Student: What surface does this minibinder cover on its target, the DUF2493 domain-containing protein from Jiangella?

Tutor: Its two helices lie across a target helix, a strand and neighbouring loops, where nonpolar side chains sit among arginines. All structures and effects here come from computation, not from experiment.

Student: The target sequence is: MRVAVCGHRQLDGPTADGVDKALREHLATIDRLVGISCLTDGAEQIFARAVLEAGGQLLVVVPAEGHRENLPPSTRQNYDALVRRAFDVVSLRFGEPTAEAYLAAARHMLERADQLVAVWDRRDPDTAGGPADVIREAIWRRVPVKVIWPSRPTLP

The starting binder is: NHYENLSGGERRRLERRKEKLLKKIMKRFDKLLRNMKRVKNYLEHGDPSAAADDDEEDPFEGMTEAELEAASDRIADEFQVVFDERRKLLD

Folding the sequences together gives this model.
């Protein structure tokens, strides 16, 4: 089963941990998992690691030249490590990592996906090329959408 | 899959019905996004009337901060209903 991802990029530590747990629980239910990601910081890198640790295969889509350099510097080492573990890397022909390039990458992923996992709090209006745009695309293409957001942790 | 038991004409008719229903779901999704943006604008600015240039009726005008936060929660829950309805339709 091929699973594409979209989601929020900047996640605080507790939110990122909850997202990671929720993603692992969902992905553990998927047979012959292939995860498709652009490896943007936040949700997409967390997803990619969760795919690999579930024993799945990772397909990376690079939206444009300079994509890696457009990531926050602190996330680039993790990007490189994930790319090295990918079973395939597909590069789109955009010269710059614009919103148009990211949306084209999302369409490319959705053409190959049986499901979209959207790491999305359902409360933030998106900028162009964000999770809402990808979800709208998935709805139109009839790709099932699984929205993942951590429930509030119960305090001990 | 019900497609397997249908004639070519019956399959095309079913497909048009599904497309029509999906367009309705997309319109509802987009409306929820617009409503969420409006609610958040009220919460952030206190009164978005100066930024309002939309002819649409504003169901959030006059709401207190508490009412706006409750509306935000209801809108978020409605996204889940939209996804559940869509999944059911496509199964």
């Amino acid at each position: 089963m091929r699973v594409a991802v979209c989601g929020h990029r900047q996640l605080d530590g507790p939110t990122a941990d909850g997202v990671d747990k929720a993603l692992r629980e969902h992905l553990a239910t998927i047979d012959r998992l292939v995860g498709i990601s652009c490896l943007t910081d936040g949700a997409e890198q967390i997803f990619a690691r969760a795919v690999l640790e579930a024993g799945g295969q990772l397909l990376v889509v690079v939206p444009a030249e300079g994509h890696r350099e457009n990531l926050p510097p602190s996330t680039r080492q993790n990007y490189d490590a994930l790319v090295r573990r990918a079973f395939d890397v597909v590069s789109l022909r955009f010269g710059e990592p614009t919103a148009e390039a990211y949306l084209a990458a999302a369409r490319h992923m959705l053409e190959r996906a049986d499901q979209l996992v959207a790491v999305w709090d359902r409360r933030d209006p998106d900028t162009a090329g964000g999770p809402a745009d990808v979800i709208r695309e998935a709805i139109w293409r009839r790709v099932p959408v699984k929205v993942i957001w951590p429930s509030r942790p119960t305090l001990p | 899959n019900h497609y397997e038991n249908l004639s070519g004409g019956e399959r095309r008719r079913l497909e048009r019905r599904k497309e029509k229903l999906l367009k309705k779901i997309m319109k509802r999704f987009d409306k929820l996004l617009r409503n969420m943006k409006r609610v958040k604008n009220y919460l952030e600015h206190g009164d978005p009337s100066a930024a309002a240039d939309d002819d649409e009726e504003d169901p959030f005008e006059g709401m207190t901060e508490a009412e706006l936060e409750a509306a935000s929660d209801r809108i978020a829950d409605e996204f889940q209903v939209v996804f559940d309805e869509r999944r059911k339709l496509l199964d």

Tutor: The binder has 91 residues, so every higher residue number belongs to the target. Each mutant is compared with the template, the best design so far.

Student: What does Glu19→Tyr do? This glutamate, in the binder's first helix, rests against the target's Trp140.

Tutor: Affinity is expected to stay about the same. Tyrosine rests on Trp140 too, apparently offering little that glutamate does not.

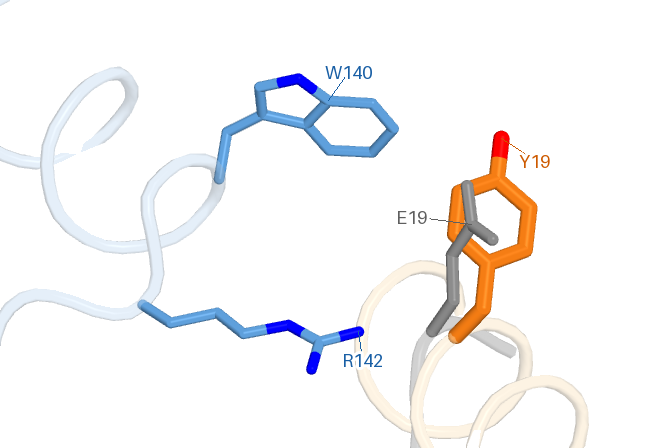
Glu19→Tyr near target Trp140 and Arg142, with the old side chain gray, the new one orange and target residues blue. These views use one predicted model apiece and draw its polar contacts as dashes; the text goes by what most predictions agree on, which may be fewer bonds.

Student: And Phe29→His with Lys40→Asp, in the same helix? Phe29 contacts Trp120, Ile135, Arg136 and Ile139, while Lys40 forms a salt bridge with Asp124 and a hydrogen bond to the backbone of Arg123.

Tutor: This mutant is expected to be a far weaker binder, and it has no reliable predicted arrangement on the target. Histidine may be too polar for that greasy patch, and aspartate may repel Asp124, but their effects cannot be separated.

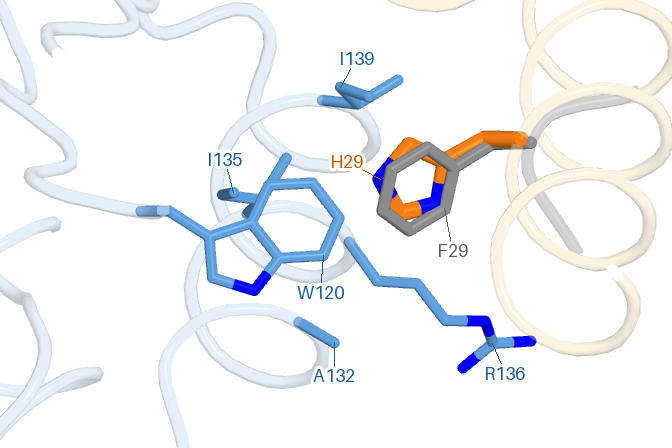
Phe29→His with target Trp120, Ala132, Ile135, Arg136 and Ile139.

Student: What about Ser72→Thr, in the second helix? The serine only grazes Arg123.

Tutor: No real change in affinity is expected. Threonine's contact with Arg123 is just as marginal.

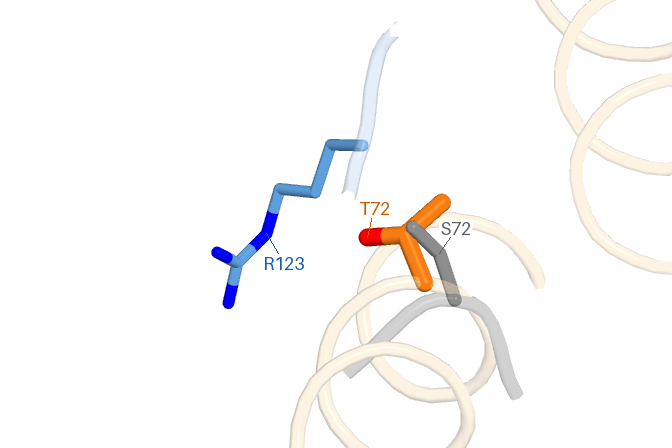
Ser72→Thr beside target Arg123.

Student: And Ser72→Ala at that position?

Tutor: Expected affinity is again similar. Alanine makes no lasting target contact, suggesting that the serine hydroxyl contributes little.

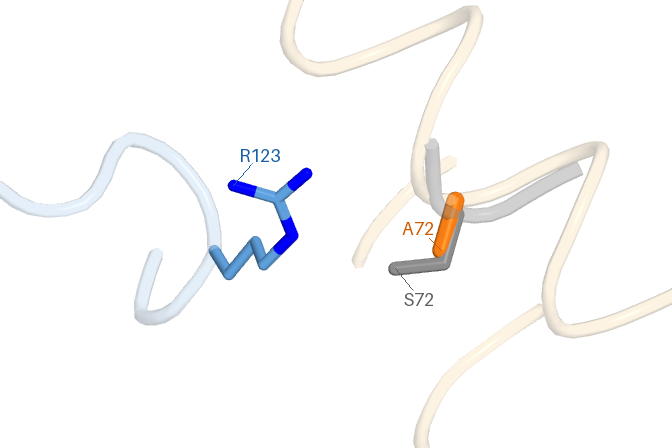
Ser72→Ala beside target Arg123.

Student: How does Lys40→Tyr fare, replacing the lysine that bonds to Arg123 and Asp124?

Tutor: It is expected to enhance affinity, and this mutant becomes the template. Tyrosine lies against Asp124 and Pro125, while binder Met36 gains contact with Trp120 and Arg122. A broad ring against this loop is probably worth more than an exposed salt bridge, for which water competes.

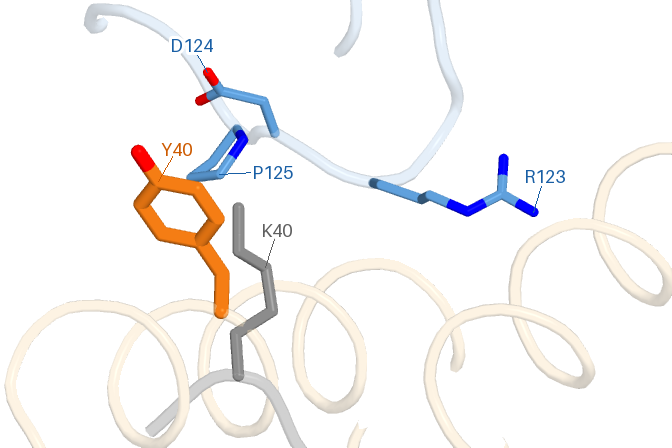
Lys40→Tyr with target Arg123, Asp124 and Pro125.

Student: What of Val82→Leu, in the second helix? The valine has no persistent contact with the target.

Tutor: It is expected to reduce affinity. Leucine stays clear of the target too. Binder Leu33 gains Trp120, but Met36 loses Trp120 and Pro125, and Ala76 loses Arg123, so the effect may be indirect.

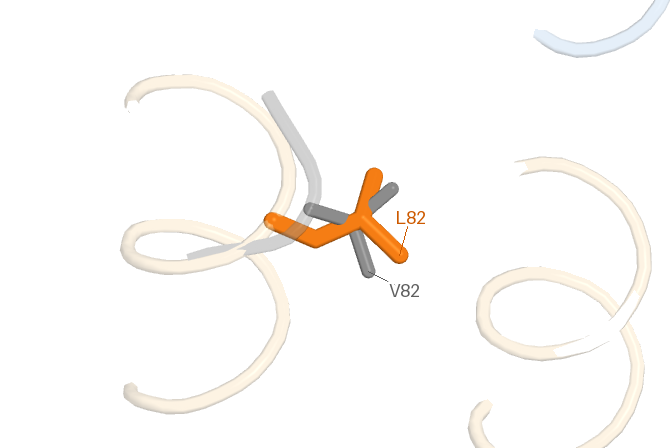
Val82→Leu, with no target residue close enough to be drawn.

Student: And Ser49→Gly, in the binder's connecting loop, away from the target?

Tutor: Affinity is expected to be essentially unchanged. Glycine makes no regular target contact either, and the template keeps serine.

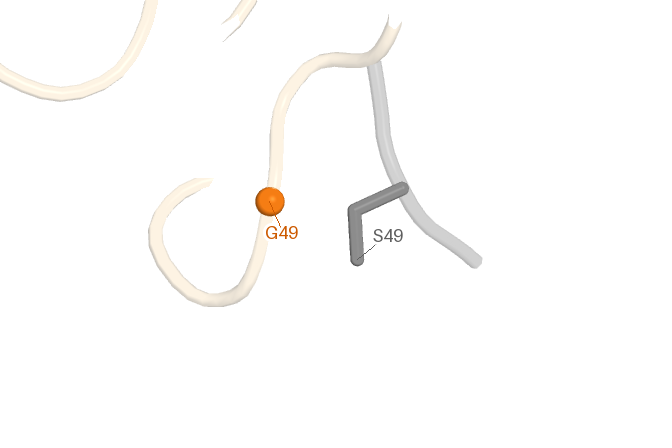
Ser49→Gly, with no target residue near enough to show.

Student: What does Glu15→Tyr do? This first-helix glutamate forms a salt bridge with Arg142.

Tutor: The mutant is expected to be a weaker binder. Tyrosine finds no stable partner, and despite some gains elsewhere, binder Met36 and Ala76 lose interactions with the target loop around Arg122. Giving up the charge pair plausibly contributes.

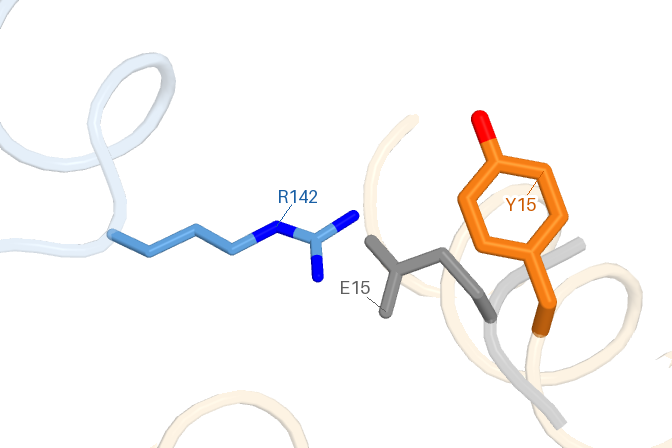
Glu15→Tyr near target Arg142.

Student: How about Ala76→Leu, in the second helix? The alanine sits against Arg122 and Arg123, and its backbone hydrogen-bonds to Arg122.

Tutor: That is expected to reduce affinity sharply. Leucine still touches Arg122, but the hydrogen bond disappears, as does binder Asp73's salt bridge with Arg123. The larger side chain probably keeps the helix from approaching the loop closely.

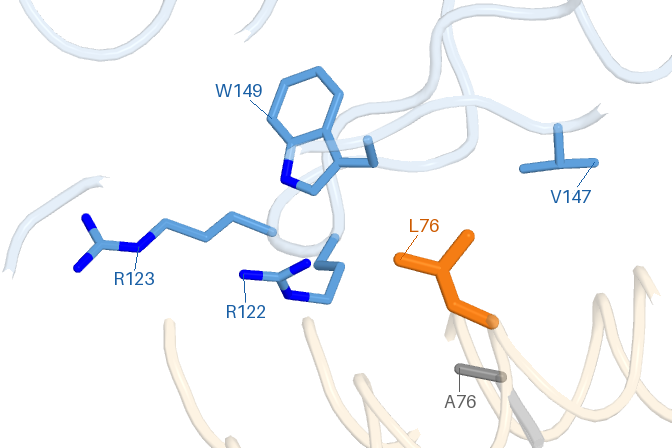
Ala76→Leu with target Arg122, Arg123, Val147 and Trp149.

Student: What about Ser49→Gly with Arg86→Gln? Ser49 is off the interface. Arg86, in the second helix, hydrogen-bonds to the backbones of Ala138, Ile139 and Val143, and leans on Ile139 and Arg142.

Tutor: This mutant is expected to be a stronger binder, and the template takes both substitutions. Glutamine bonds to the backbones of Ala138, Val143 and Val145, and binder Arg87 now bonds to the Val145 backbone too. Since Ser49→Gly alone is neutral, glutamine likely deserves the credit, perhaps by supplying hydrogen bonds without a positive charge beside Arg142.

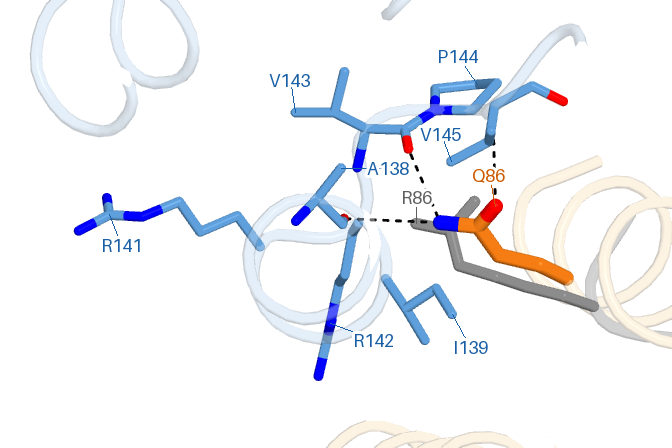
Arg86→Gln with target Ala138, Ile139, Arg142, Val143, Pro144 and Val145.

Student: And Arg87→Met, replacing the arginine bonded to Val145?

Tutor: Little difference in affinity is expected. Methionine settles against Pro144, and that nonpolar contact may offset the lost hydrogen bond.

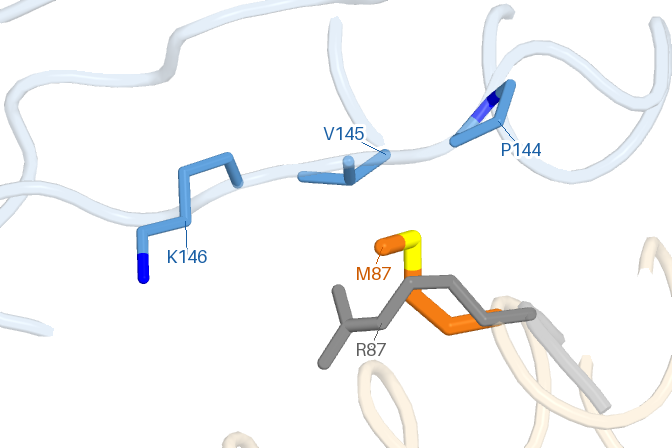
Arg87→Met with target Pro144, Val145 and Lys146.

Student: What does Asp73→Leu do? This second-helix aspartate pairs with Arg123.

Tutor: Expected affinity hardly moves. Leucine lies along Arg123 and Arg152, while binder Glu69 picks up a salt bridge to Arg123 and Ser72 a hydrogen bond. The neighbours seem to compensate.

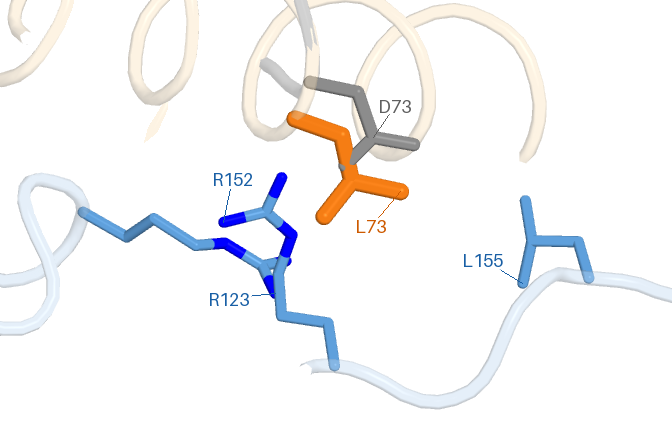
Asp73→Leu with target Arg123, Arg152 and Leu155.

Student: How does Val82→Leu fare on the present template, where the valine just brushes Ile139?

Tutor: Here it is expected to enhance affinity, and it joins the template. Leucine itself makes no consistent target contact. Binder Met36, Ala76 and Gln80 gain contacts with Trp120, Arg123 and Arg122 respectively, while Leu22 and Lys23 lose Trp140. The contacts do not fully explain the reversal, though having glutamine at nearby position 86 may matter.

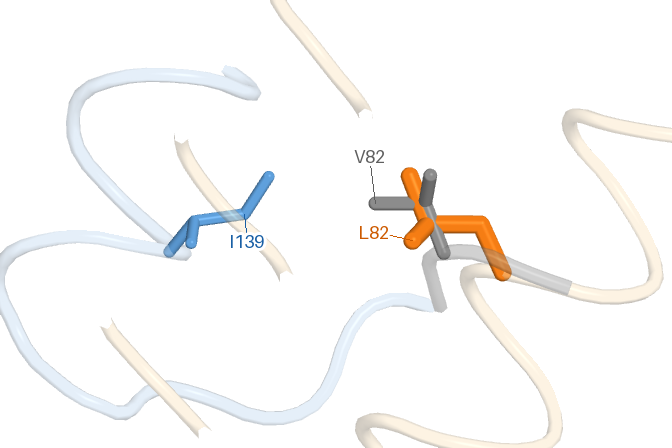
Val82→Leu near target Ile139.

Student: What about Phe83→Tyr with Arg87→Met? Phe83, in the second helix, nestles among Trp120, Ile135, Val145 and Val147. Arg87 lies along Pro144, Val145 and the like-charged Lys146, bonding to the Val145 backbone.

Tutor: A much weaker binder is expected. Tyrosine keeps Trp120 and Val147 but loses Ile135 and Val145, and methionine touches only Pro144. Arg87→Met alone is neutral on the previous template, so suspicion falls on tyrosine, whose hydroxyl may fit poorly in a nonpolar pocket.

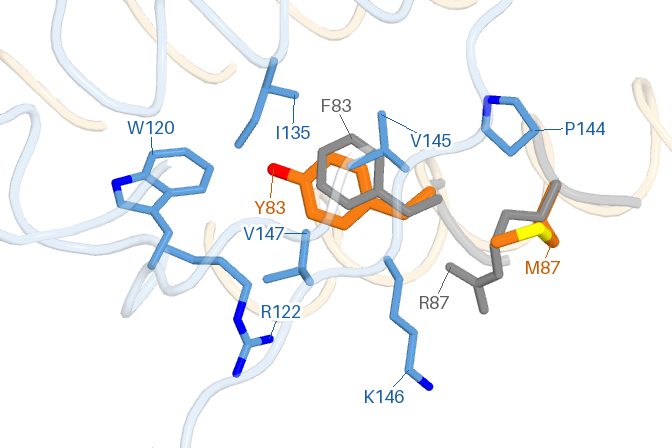
Phe83→Tyr and Arg87→Met with target Trp120, Arg122, Ile135, Pro144, Val145, Lys146 and Val147.

Student: And Tyr3→His with Gln86→Asp? Tyr3 is in a loop off the interface, while Gln86 now touches Pro144 and bonds to the backbones of Val143 and Val145.

Tutor: Affinity is expected to remain comparable, so the template stays. Histidine is also off the interface. Aspartate contacts Ile139 and forms a salt bridge and a backbone hydrogen bond with Arg142, possibly making up for glutamine's lost bonds.

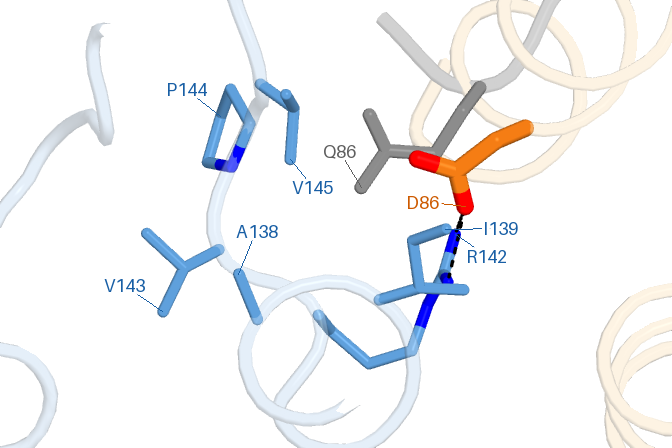
Gln86→Asp with target Ala138, Ile139, Arg142, Val143, Pro144 and Val145.

Student: What of Ile25→Gly with Arg87→Val? Ile25, in the first helix, skims Ile139, and Arg87 runs along Pro144, Val145 and Lys146.

Tutor: Together they are expected to reduce affinity greatly. Glycine has no dependable target contact, and valine scarcely reaches Pro144. Glycine may destabilize the helix, and valine may be too short to replace arginine's contacts, but neither can be singled out.

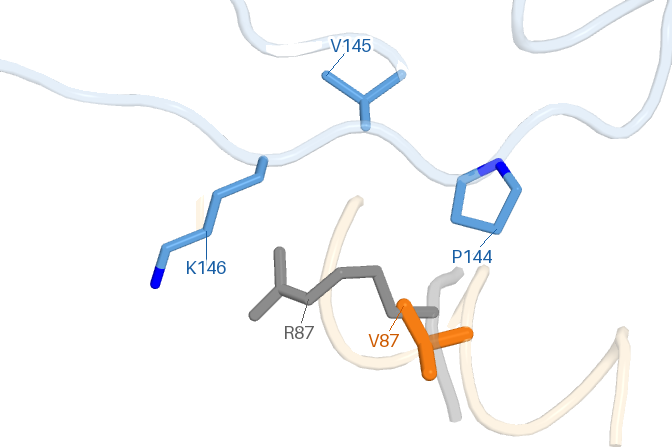
Arg87→Val with target Pro144, Val145 and Lys146.

Student: Which design is best overall?

Tutor: The one carrying Lys40→Tyr, Ser49→Gly, Val82→Leu and Arg86→Gln. It has a confidently predicted interface and is expected to be a far stronger binder than the starting design. Its sequence is: NHYENLSGGERRRLERRKEKLLKKIMKRFDKLLRNMKRVYNYLEHGDPGAAADDDEEDPFEGMTEAELEAASDRIADEFQVLFDEQRKLLD

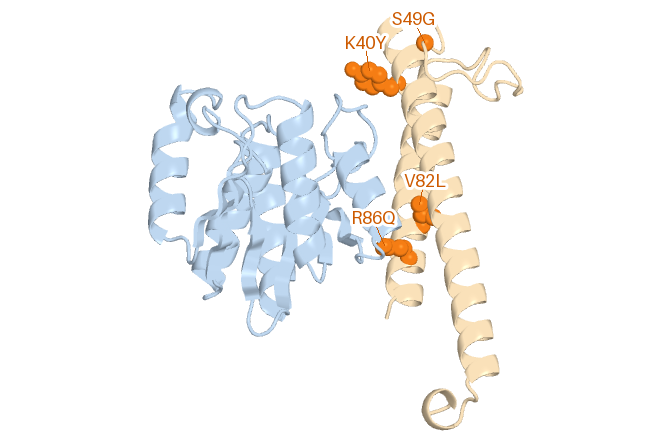
The final complex, with the target pale blue, the binder pale orange and the side chains that differ from the start as orange spheres.

Student: So what does this target want from a binder?

Tutor: The predictions favor a nonpolar core, with binder Phe29 and Phe83 against Trp120 and Ile135, flanked by Met26 and Met36. At the target's loop from Arg122 to Pro125, they favor tyrosine at binder position 40 and a small residue at 76. Position 86 suits glutamine, which bonds to the target's backbone, or aspartate, which pairs with Arg142.

Acidic residues complement the target's arginines: Asp30 pairs with Arg136, and Glu15 seems worth keeping, though Asp73 is replaceable. Position 87 accepts a long arginine or methionine, positions 19, 49 and 72 tolerate the substitutions tried, and Leu82 helps only in the right context. The predictions argue against bulk at 76 and, less certainly because those substitutions come in pairs, against more polar rings at 29 and 83, aspartate at 40, glycine at 25 and valine at 87.